Nanobody design against a Fretibacterium DUF1980 domain-containing protein

The site on this DUF1980 domain-containing protein from Fretibacterium posed a mixed chemical problem. It combined hydrophobic side chains that a binder could bury, acidic groups that needed water or polar partners, and strands with backbone available for hydrogen bonding. Nothing was measured at the bench: all structures and changes in binding were computed.

Target sequence: MKRMCAALWSLSLFFVAATASAAADGKPDYVIRENFFVGMITDIFMNMSDYEGKTLRYEGFVLPISEEDFGEGPEKFAVVRIATCCGPDDVPIGFACIWNEIPPEDTWVRVTGVLRNRKLESGEEYPYLEVRELEKPAKRGKQKVAM

Starting nanobody: DVQLVESGGGLVQAGGSLRVSCAASGRTSSIFAFGWFRQAPGKEREFVAAIKWIGDSTYYADSVKGRFTISRDSAKNTVYLQMNSLKPEDTAVYYCAANFFPTLGPVVKESEYNYWGQGTQVTVSS

Modelled complex:
């Protein structure tokens, strides 16, 4: 039996003809590109009901999440880029992530996951990424992005 | 940039009401959320209320729920905090805050806000 193969099927891997098209079965619903990063993420936050349950893919660096700032929860890091606006303050923008490990801070990654909502202790509904795949691409993209 | 100016503070008797205002000026078209925070003498600044741009979702500290109402007038770029049934424990400097981008953390945390006003004093006498 394939105990590891049960994981393989959940990983969608295979040996058989099963992996021919990542586009159809493993393809994200949305890829958040570098040149539309701030706009797309802002749109997702403003229109959560249109995006919940969809698969997203994007690149950024790992930023640990502290419980003092975020509250208790399974989200232990975010994958972000630094948004710059017309002012002096730069802010991290991206999604909090649930994954089985916390990558080292500042690691550049490509994350693919399902966008979900959960209610925080504050009562706020907050988007998070239920990660399915986390990779380290060969090249680091732009850490700072403009609107 | 964005500048925030609070007004409407003052002295009020316990049980009374007061409305503080926060006028935003500058590049306000991208504001994601406004928050009200307060700091009593000798205490840490604490969250009071927040309002998100989309859907006018509002959030309140437990200590003010049912008594305070946050609202906005987008035509005037102004956020209000209506404070009813005031108690001496509500005495504090009230600060308006704003951010431009979806916060990485929840809007109840002061670390999520980039712009702050100078504060307005609210004093509730017993």
């Amino acid at each position: 039996m394939k105990r590891m193969c049960a994981a393989l099927w959940s990983l969608s891997l295979f040996f058989v003809a099963a992996t021919a098209s990542a586009a159809a079965d493993g393809k994200p619903d949305y890829v958040i590109r570098e040149n539309f990063f701030v706009g797309m993420i802002t749109d997702i936050f403003m229109n959560m009901s249109d995006y919940e349950g969809k698969t997203l893919r994007y690149e950024g660096f790992v930023l640990p999440i502290s419980e003092e700032d975020f509250g208790e929860g399974p989200e232990k890091f975010a994958v972000v880029r630094i948004a710059t606006c017309c002012g002096p303050d730069d802010v991290p923008i991206g999604f909090a992530c649930i994954w089985n490990e916390i990558p080292p801070e500042d690691t550049w990654v490509r994350v693919t996951g399902v966008l979900r909502n959960r209610k925080l202790e504050s009562g706020e509904e907050y988007p998070y990424l239920e990660v399915r795949e986390l990779e380290k691409p060969a090249k680091r993209g732009k850490q700072k992005v403009a609107m | 940039d964005v500048q925030l100016v609070e007004s409407g503070g003052g002295l009020v008797q316990a049980g009374g009401s007061l409305r503080v205002s926060c006028a935003a000026s500058g590049r306000t078209s991208s504001i994601f959320a406004f928050g009200w925070f307060r700091q009593a003498p000798g205490k840490e600044r604490e969250f009071v209320a927040a309002i998100k741009w989309i859907g006018d979702s509002t959030y309140y500290a437990d200590s003010v729920k049912g008594r305070f109402t946050i609202s906005r007038d987008s035509a005037k770029n102004t956020v209000y905090l209506q404070m009813n049934s005031l108690k001496p424990e509500d005495t504090a400097v009230y600060y308006c805050a704003a951010n431009f981008f979806p916060t990485l953390g929840p809007v109840v945390k002061e670390s999520e806000y980039n712009y702050w006003g100078q504060g307005t004093q609210v004093t509730v006498s017993s």

Positions were numbered sequentially along each chain, without an antibody numbering scheme. The nanobody's CDR3 supplied most of the starting interface. Each step was built on and compared with the reference, the best design up to that point.

The first step, P to T at position 102, scored below the starting nanobody. This CDR3 proline had rested against the target's helical T42 and F45 and its strand residue I93. The mutant could not be placed reliably, so its contacts were unknown. Proline offers a compact nonpolar ring and restricts the backbone, and either property may have mattered.

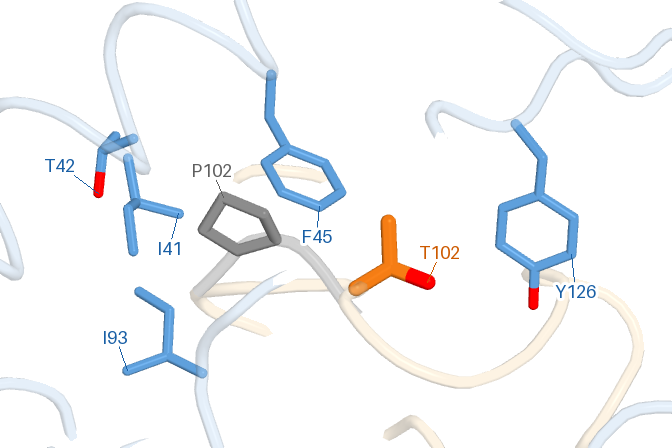
P to T at position 102 near target T42, F45 and I93, with the old side chain gray, the new one orange and target residues blue. Each close-up shows one of several predicted models, with close polar atoms joined by dashes; only those that persist from model to model count as bonds in the text.

Combining P to Y at position 102 with P to H at position 106 was predicted to impair binding. The second proline, also in CDR3, had sat against the target's F70 and L120. No dependable complex emerged. Larger, more polar rings may have fitted poorly, but the two effects could not be separated.

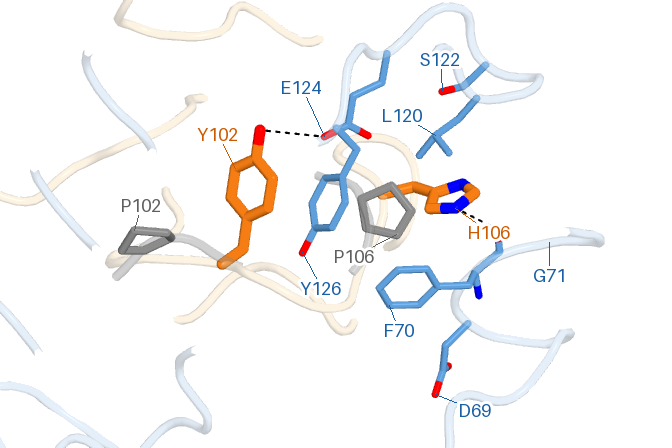
P to H at position 106 and P to Y at position 102, with target F70, L120 and Y126.

With N to S at position 114, predicted affinity stayed about the same, and the reference was kept. The asparagine, late in CDR3, had lain against target D89, whereas serine only grazed P88, D89 and V91. The original contact apparently contributed little.

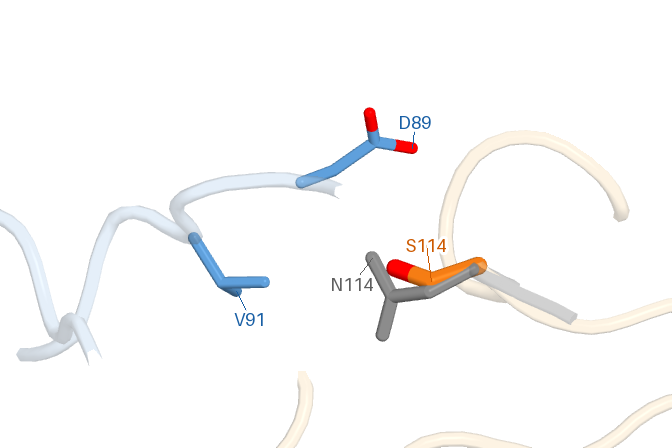
N to S at position 114 beside target D89 and V91.

After T to S at position 103 and K to R at position 109, the modelled interaction got weaker. In CDR3, T103 had made a backbone hydrogen bond to target Y126, while K109 had touched D69 and bonded to the backbone of E68. Both mutations were conservative, and the resulting structure was too uncertain to explain the loss.

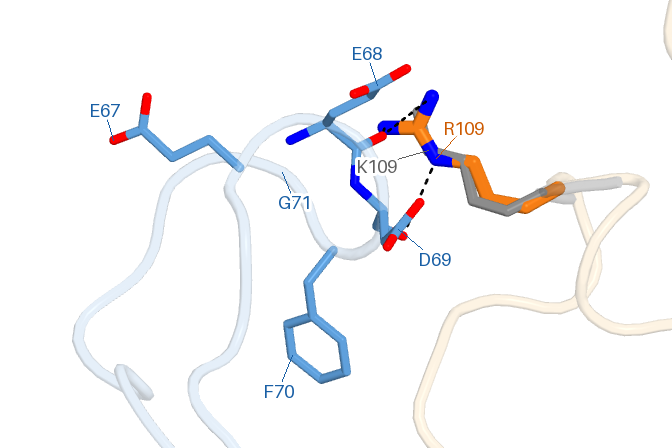
K to R at position 109 near target E68 and D69.

The next step joined F to G at position 100, T to D at position 103 and N to Y at position 114, and predicted affinity decreased. The original CDR3 residues had contacted target C85, Y126 and D89, respectively. The mutant had no trustworthy placement. Glycine may have loosened the loop, or aspartate may have been costly to bury.

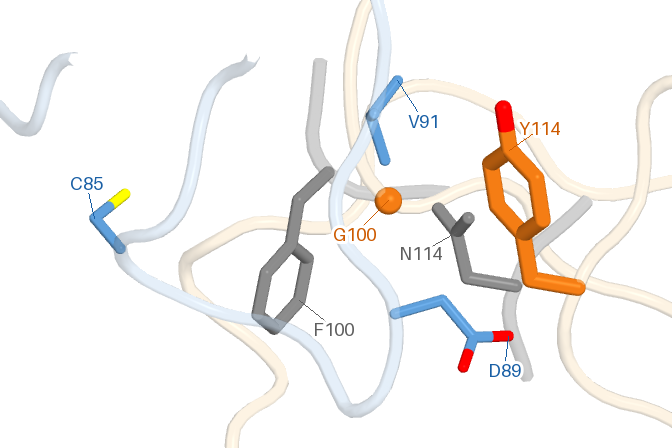
N to Y at position 114 and F to G at position 100, with target C85, D89 and V91.

R to M at position 27 together with F to L at position 101 was predicted to improve binding, and this design became the reference. In CDR1, R27 had leaned on target C86, but methionine found no lasting partner. In CDR3, F101 had touched target V38, A83, C85, V91 and M147, of which leucine kept only the last two. The binder also lost the contacts of F100 with target C85 and N114 with D89, and the hydrogen bond from K109 to E68. These losses did not explain the gain.

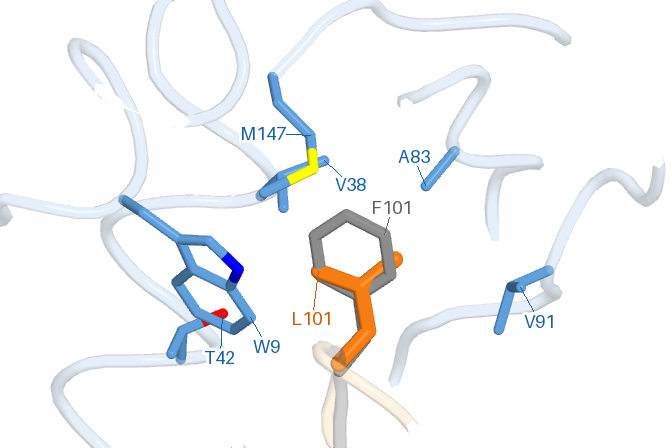
F to L at position 101 near target V38, V91 and M147, with the old binder laid onto the new pose.

I to S at position 54, K to R at position 109 and N to S at position 114 together scored above the reference, and all were carried forward. In CDR2, serine kept isoleucine's contact with target M46. R109 stayed against target D69 and added a hydrogen bond to its backbone, while S114 settled on P88 where asparagine had merely brushed D89 and V91. Binder L101 traded target M147 for C86, and L104 lost F70. Arginine plausibly suited the acidic helix, although it had also appeared in an earlier losing pair and could not be credited alone.

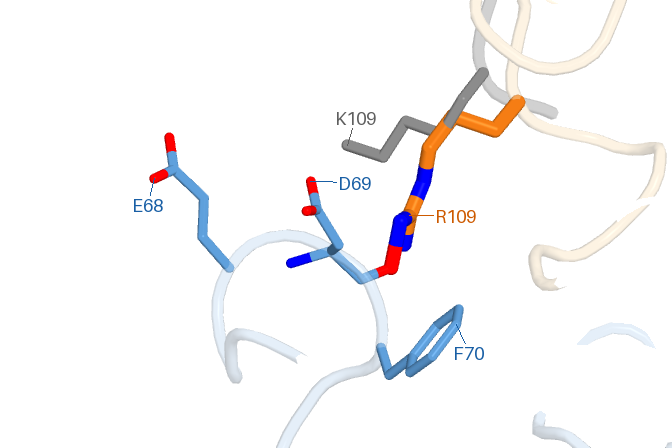
K to R at position 109 beside target E68, D69 and F70.

With S to F at position 29 and L to F at position 104, predicted affinity decreased sharply. Position 29 in CDR1 made no persistent contact before or after. L104 in CDR3 had nestled among target A78, V80, P92 and G94, with a backbone hydrogen bond to Y126, but phenylalanine retained only A78 and P92. The nanobody shifted, bringing its W53 onto target F45 and giving up contacts with M46, C86 and P88. The larger ring may have been hard to accommodate.

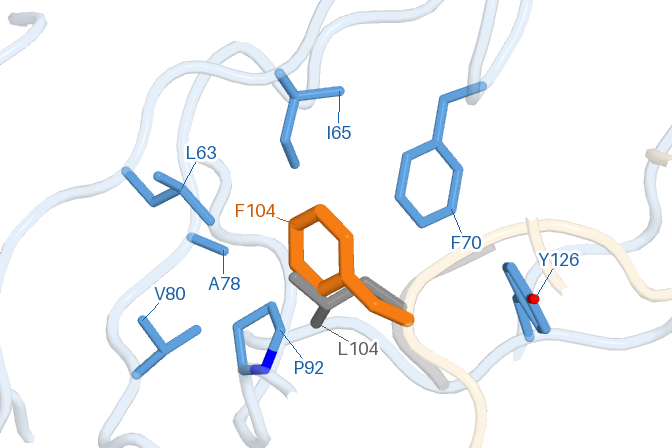
L to F at position 104 among target A78, V80, P92 and Y126.

P to Y at position 102, V to S at position 108 and R to Y at position 109 made the modelled interaction far weaker. This removed the proline lying on target T42 and F45, the valine against S122 and the positive charge beside D69. Any of these could have contributed, and the new contacts could not be established.

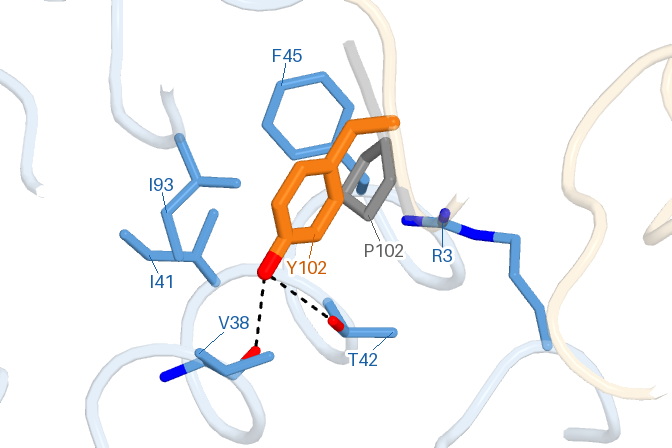
P to Y at position 102 near target T42, F45 and I93.

Pairing P to L at position 102 with Y to L at position 115 scored far below the reference. At the end of CDR3, Y115 had covered target G87 and P88 and hydrogen bonded to the G87 backbone, something a leucine side chain cannot do. As with the earlier replacements of P102, no reliable binding geometry was found, suggesting that hydrophobicity alone might not substitute for proline.

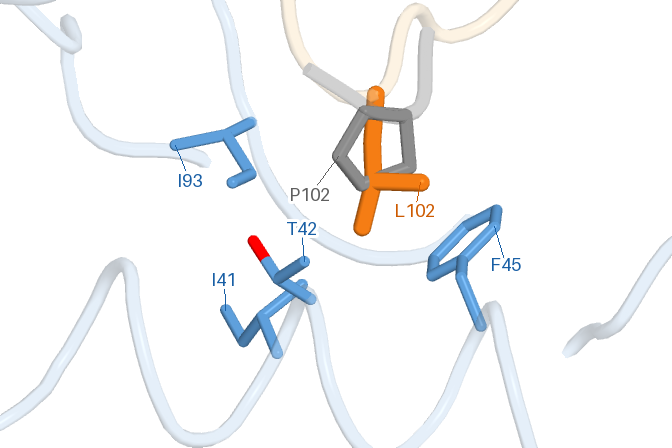
P to L at position 102 beside target I41, T42, F45 and I93.

On its own, L to F at position 104 was predicted to impair binding. Phenylalanine kept target A78, V80 and P92 and the bond to Y126, lost G94, and reached L63 and I65. Touching more of the hydrophobic patch thus brought no benefit, perhaps because branched leucine matched its shape better than a flat, rigid ring.

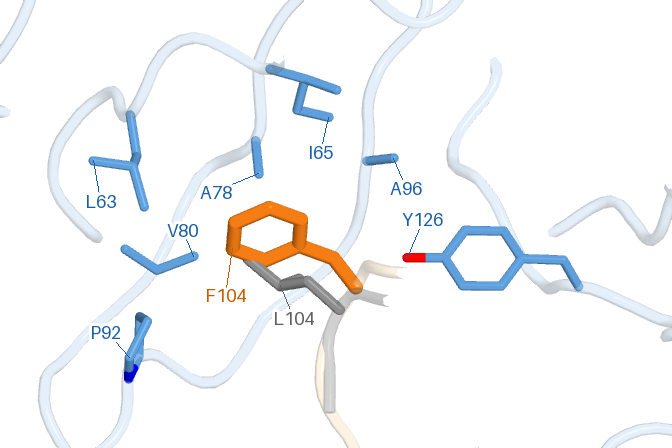
L to F at position 104 among target L63, I65, A78, V80 and P92.

Y to F at position 59, F to L at position 100 and P to F at position 106 together decreased predicted affinity. Position 59 in CDR2 moved from target G123 and E124 to E125. L100 made fuller contact with target C86, and F106 kept F70 but exchanged L120 for Y126. Despite some new contacts elsewhere, binder K52 lost its salt bridge to target E124 and L104 lost V80, which may have outweighed the gains.

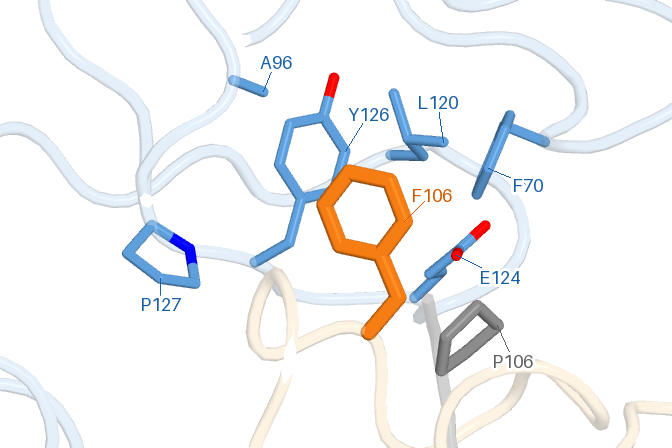
P to F at position 106 near target F70, L120 and Y126.

After E to Y at position 112, the modelled interaction got stronger, and the mutant became the reference. Neither residue at this CDR3 position held a contact with the target, so the effect was presumably indirect. Binder L104 gained target I65 and a backbone-to-backbone hydrogen bond with P92, while losing V80 and its bond to Y126. Binder P106 gained D69, and Y59 lost G123. Removing a negative charge may have eased the approach to an acidic site, or tyrosine may have adjusted the loop's shape.

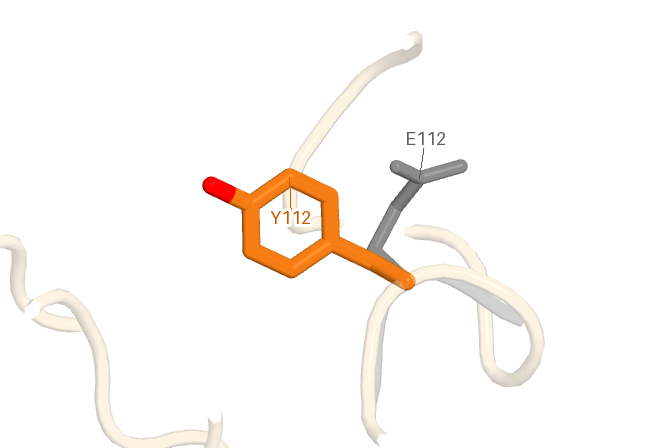
E to Y at position 112, with no target residue close enough to draw.

The reversion M to R at position 27 scored about level with the reference, so methionine stayed. Neither side chain engaged the target consistently. This suggested that leucine at position 101 had driven the earlier paired gain, though the background had since changed.

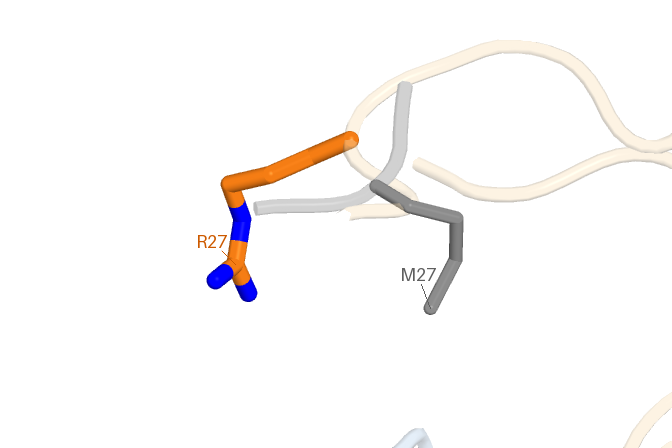
M to R at position 27, with no target residue within drawing range.

T to F at position 103 with G to I at position 105 was predicted to impair binding severely. T103 had touched target V91 and hydrogen bonded to the backbone of P92, and G105, also in CDR3, had bonded through its backbone to Y126. Both bonds disappeared, leaving phenylalanine against V91 and P92 and isoleucine against D69. Other contacts rearranged, with binder F32 losing target F45. Added bulk seemed a poor exchange for close hydrogen bonding.

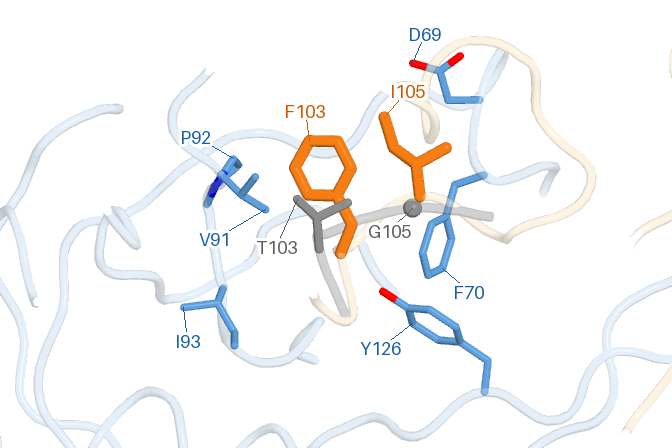
T to F at position 103 and G to I at position 105, with target D69, V91, P92 and Y126.

S to A at position 54 left predicted affinity essentially unchanged, and serine was retained. Alanine still touched target M46 but could not reproduce serine's hydrogen bond to its backbone. That bond appeared dispensable, perhaps because water could replace it.

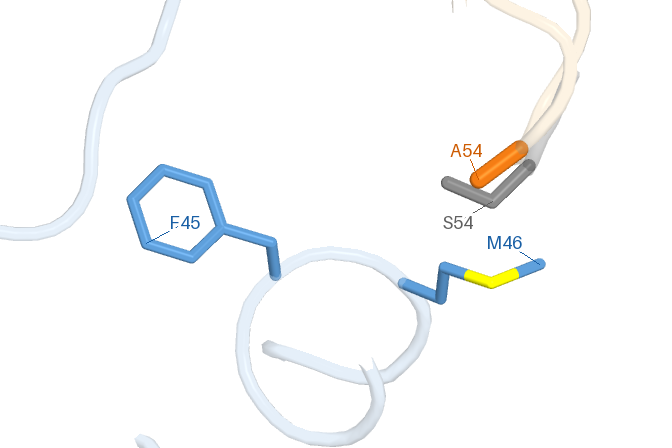
S to A at position 54 beside target F45 and M46.

T to D at position 103, made alone, scored below the reference. Aspartate lay against target V91 and P92 without threonine's hydrogen bond to the P92 backbone, and neighbouring contacts shifted, including the loss of target I65 by binder L104. A carboxylate cannot donate a hydrogen bond as a hydroxyl can, and its charge was probably unwelcome beside nonpolar residues.

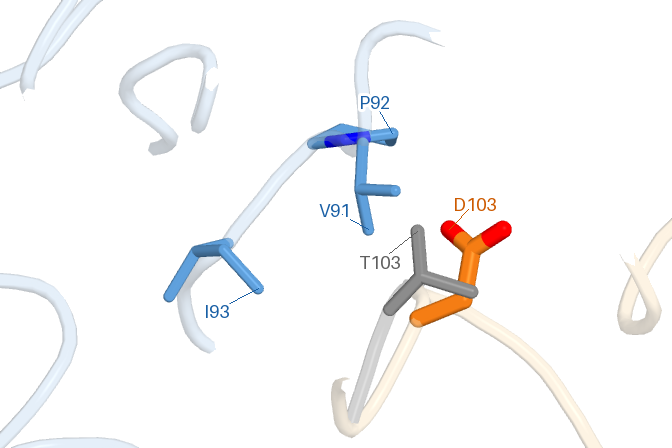
T to D at position 103 near target V91, P92 and I93.

With S to A at position 54, G to I at position 105 and S to A at position 114, the modelled interaction got weaker. The alanines stayed on target M46 and P88. I105 again touched target D69 in place of glycine's bond to Y126, and binder L104 lost both its packing and its backbone bond with P92. Since alanine at position 54 had been neutral, isoleucine was the likeliest cause, though it was never isolated. Glycine may have allowed a turn that a branched residue resisted.

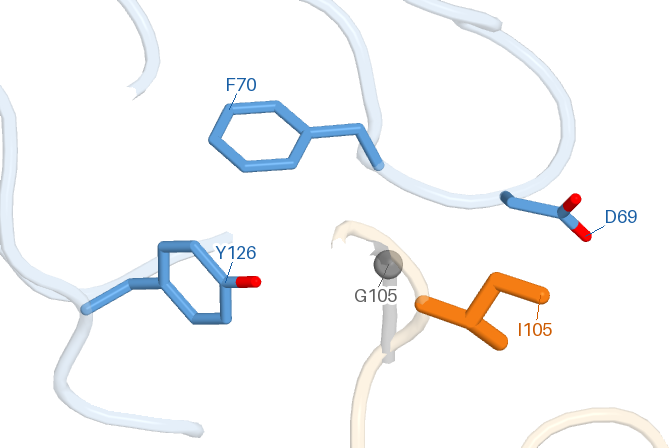
G to I at position 105 near target D69, F70 and Y126.

The best design overall was the one produced by E to Y at position 112. It carried M27, S54, L101, R109, Y112 and S114, scored far above the starting nanobody, and had a confidently predicted interface.

Final nanobody: DVQLVESGGGLVQAGGSLRVSCAASGMTSSIFAFGWFRQAPGKEREFVAAIKWSGDSTYYADSVKGRFTISRDSAKNTVYLQMNSLKPEDTAVYYCAANFLPTLGPVVRESYYSYWGQGTQVTVSS

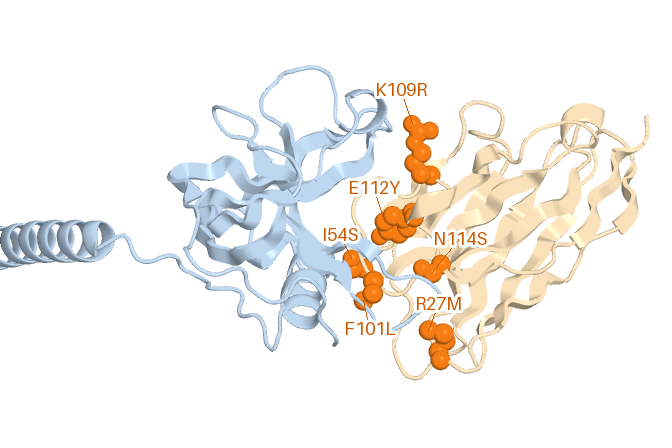
The whole final complex, with the target pale blue, the binder pale orange and side chains that differ from the start as orange spheres.

The predictions favored a CDR3 that laid modestly sized side chains on the target's hydrophobic surface and hydrogen bonded along its strands. At its core, binder L101 met target V38, C86 and I93, and P102 met T42 and F45. T103 offered a small hydrogen bond donor to the P92 backbone, L104 fitted an aliphatic side chain among I65, A78 and P92, and G105 bonded to Y126. Around these, binder P106 lay on target L120, F32 on F45 and M46, and Y115 on G87 and P88. Positive side chains matched the acidic edge, with binder K52 paired to target E124 and R109 to E68 and D69.

The predictions also preferred tyrosine to glutamate at position 112 and tolerated some variation at positions 27, 54 and 114. They argued against replacing P102, putting a negative charge at position 103 or enlarging L104 to phenylalanine. With less certainty, because the mutations came in combinations, they also disfavored bulky residues at positions 103, 105 and 106 and the loss of Y115.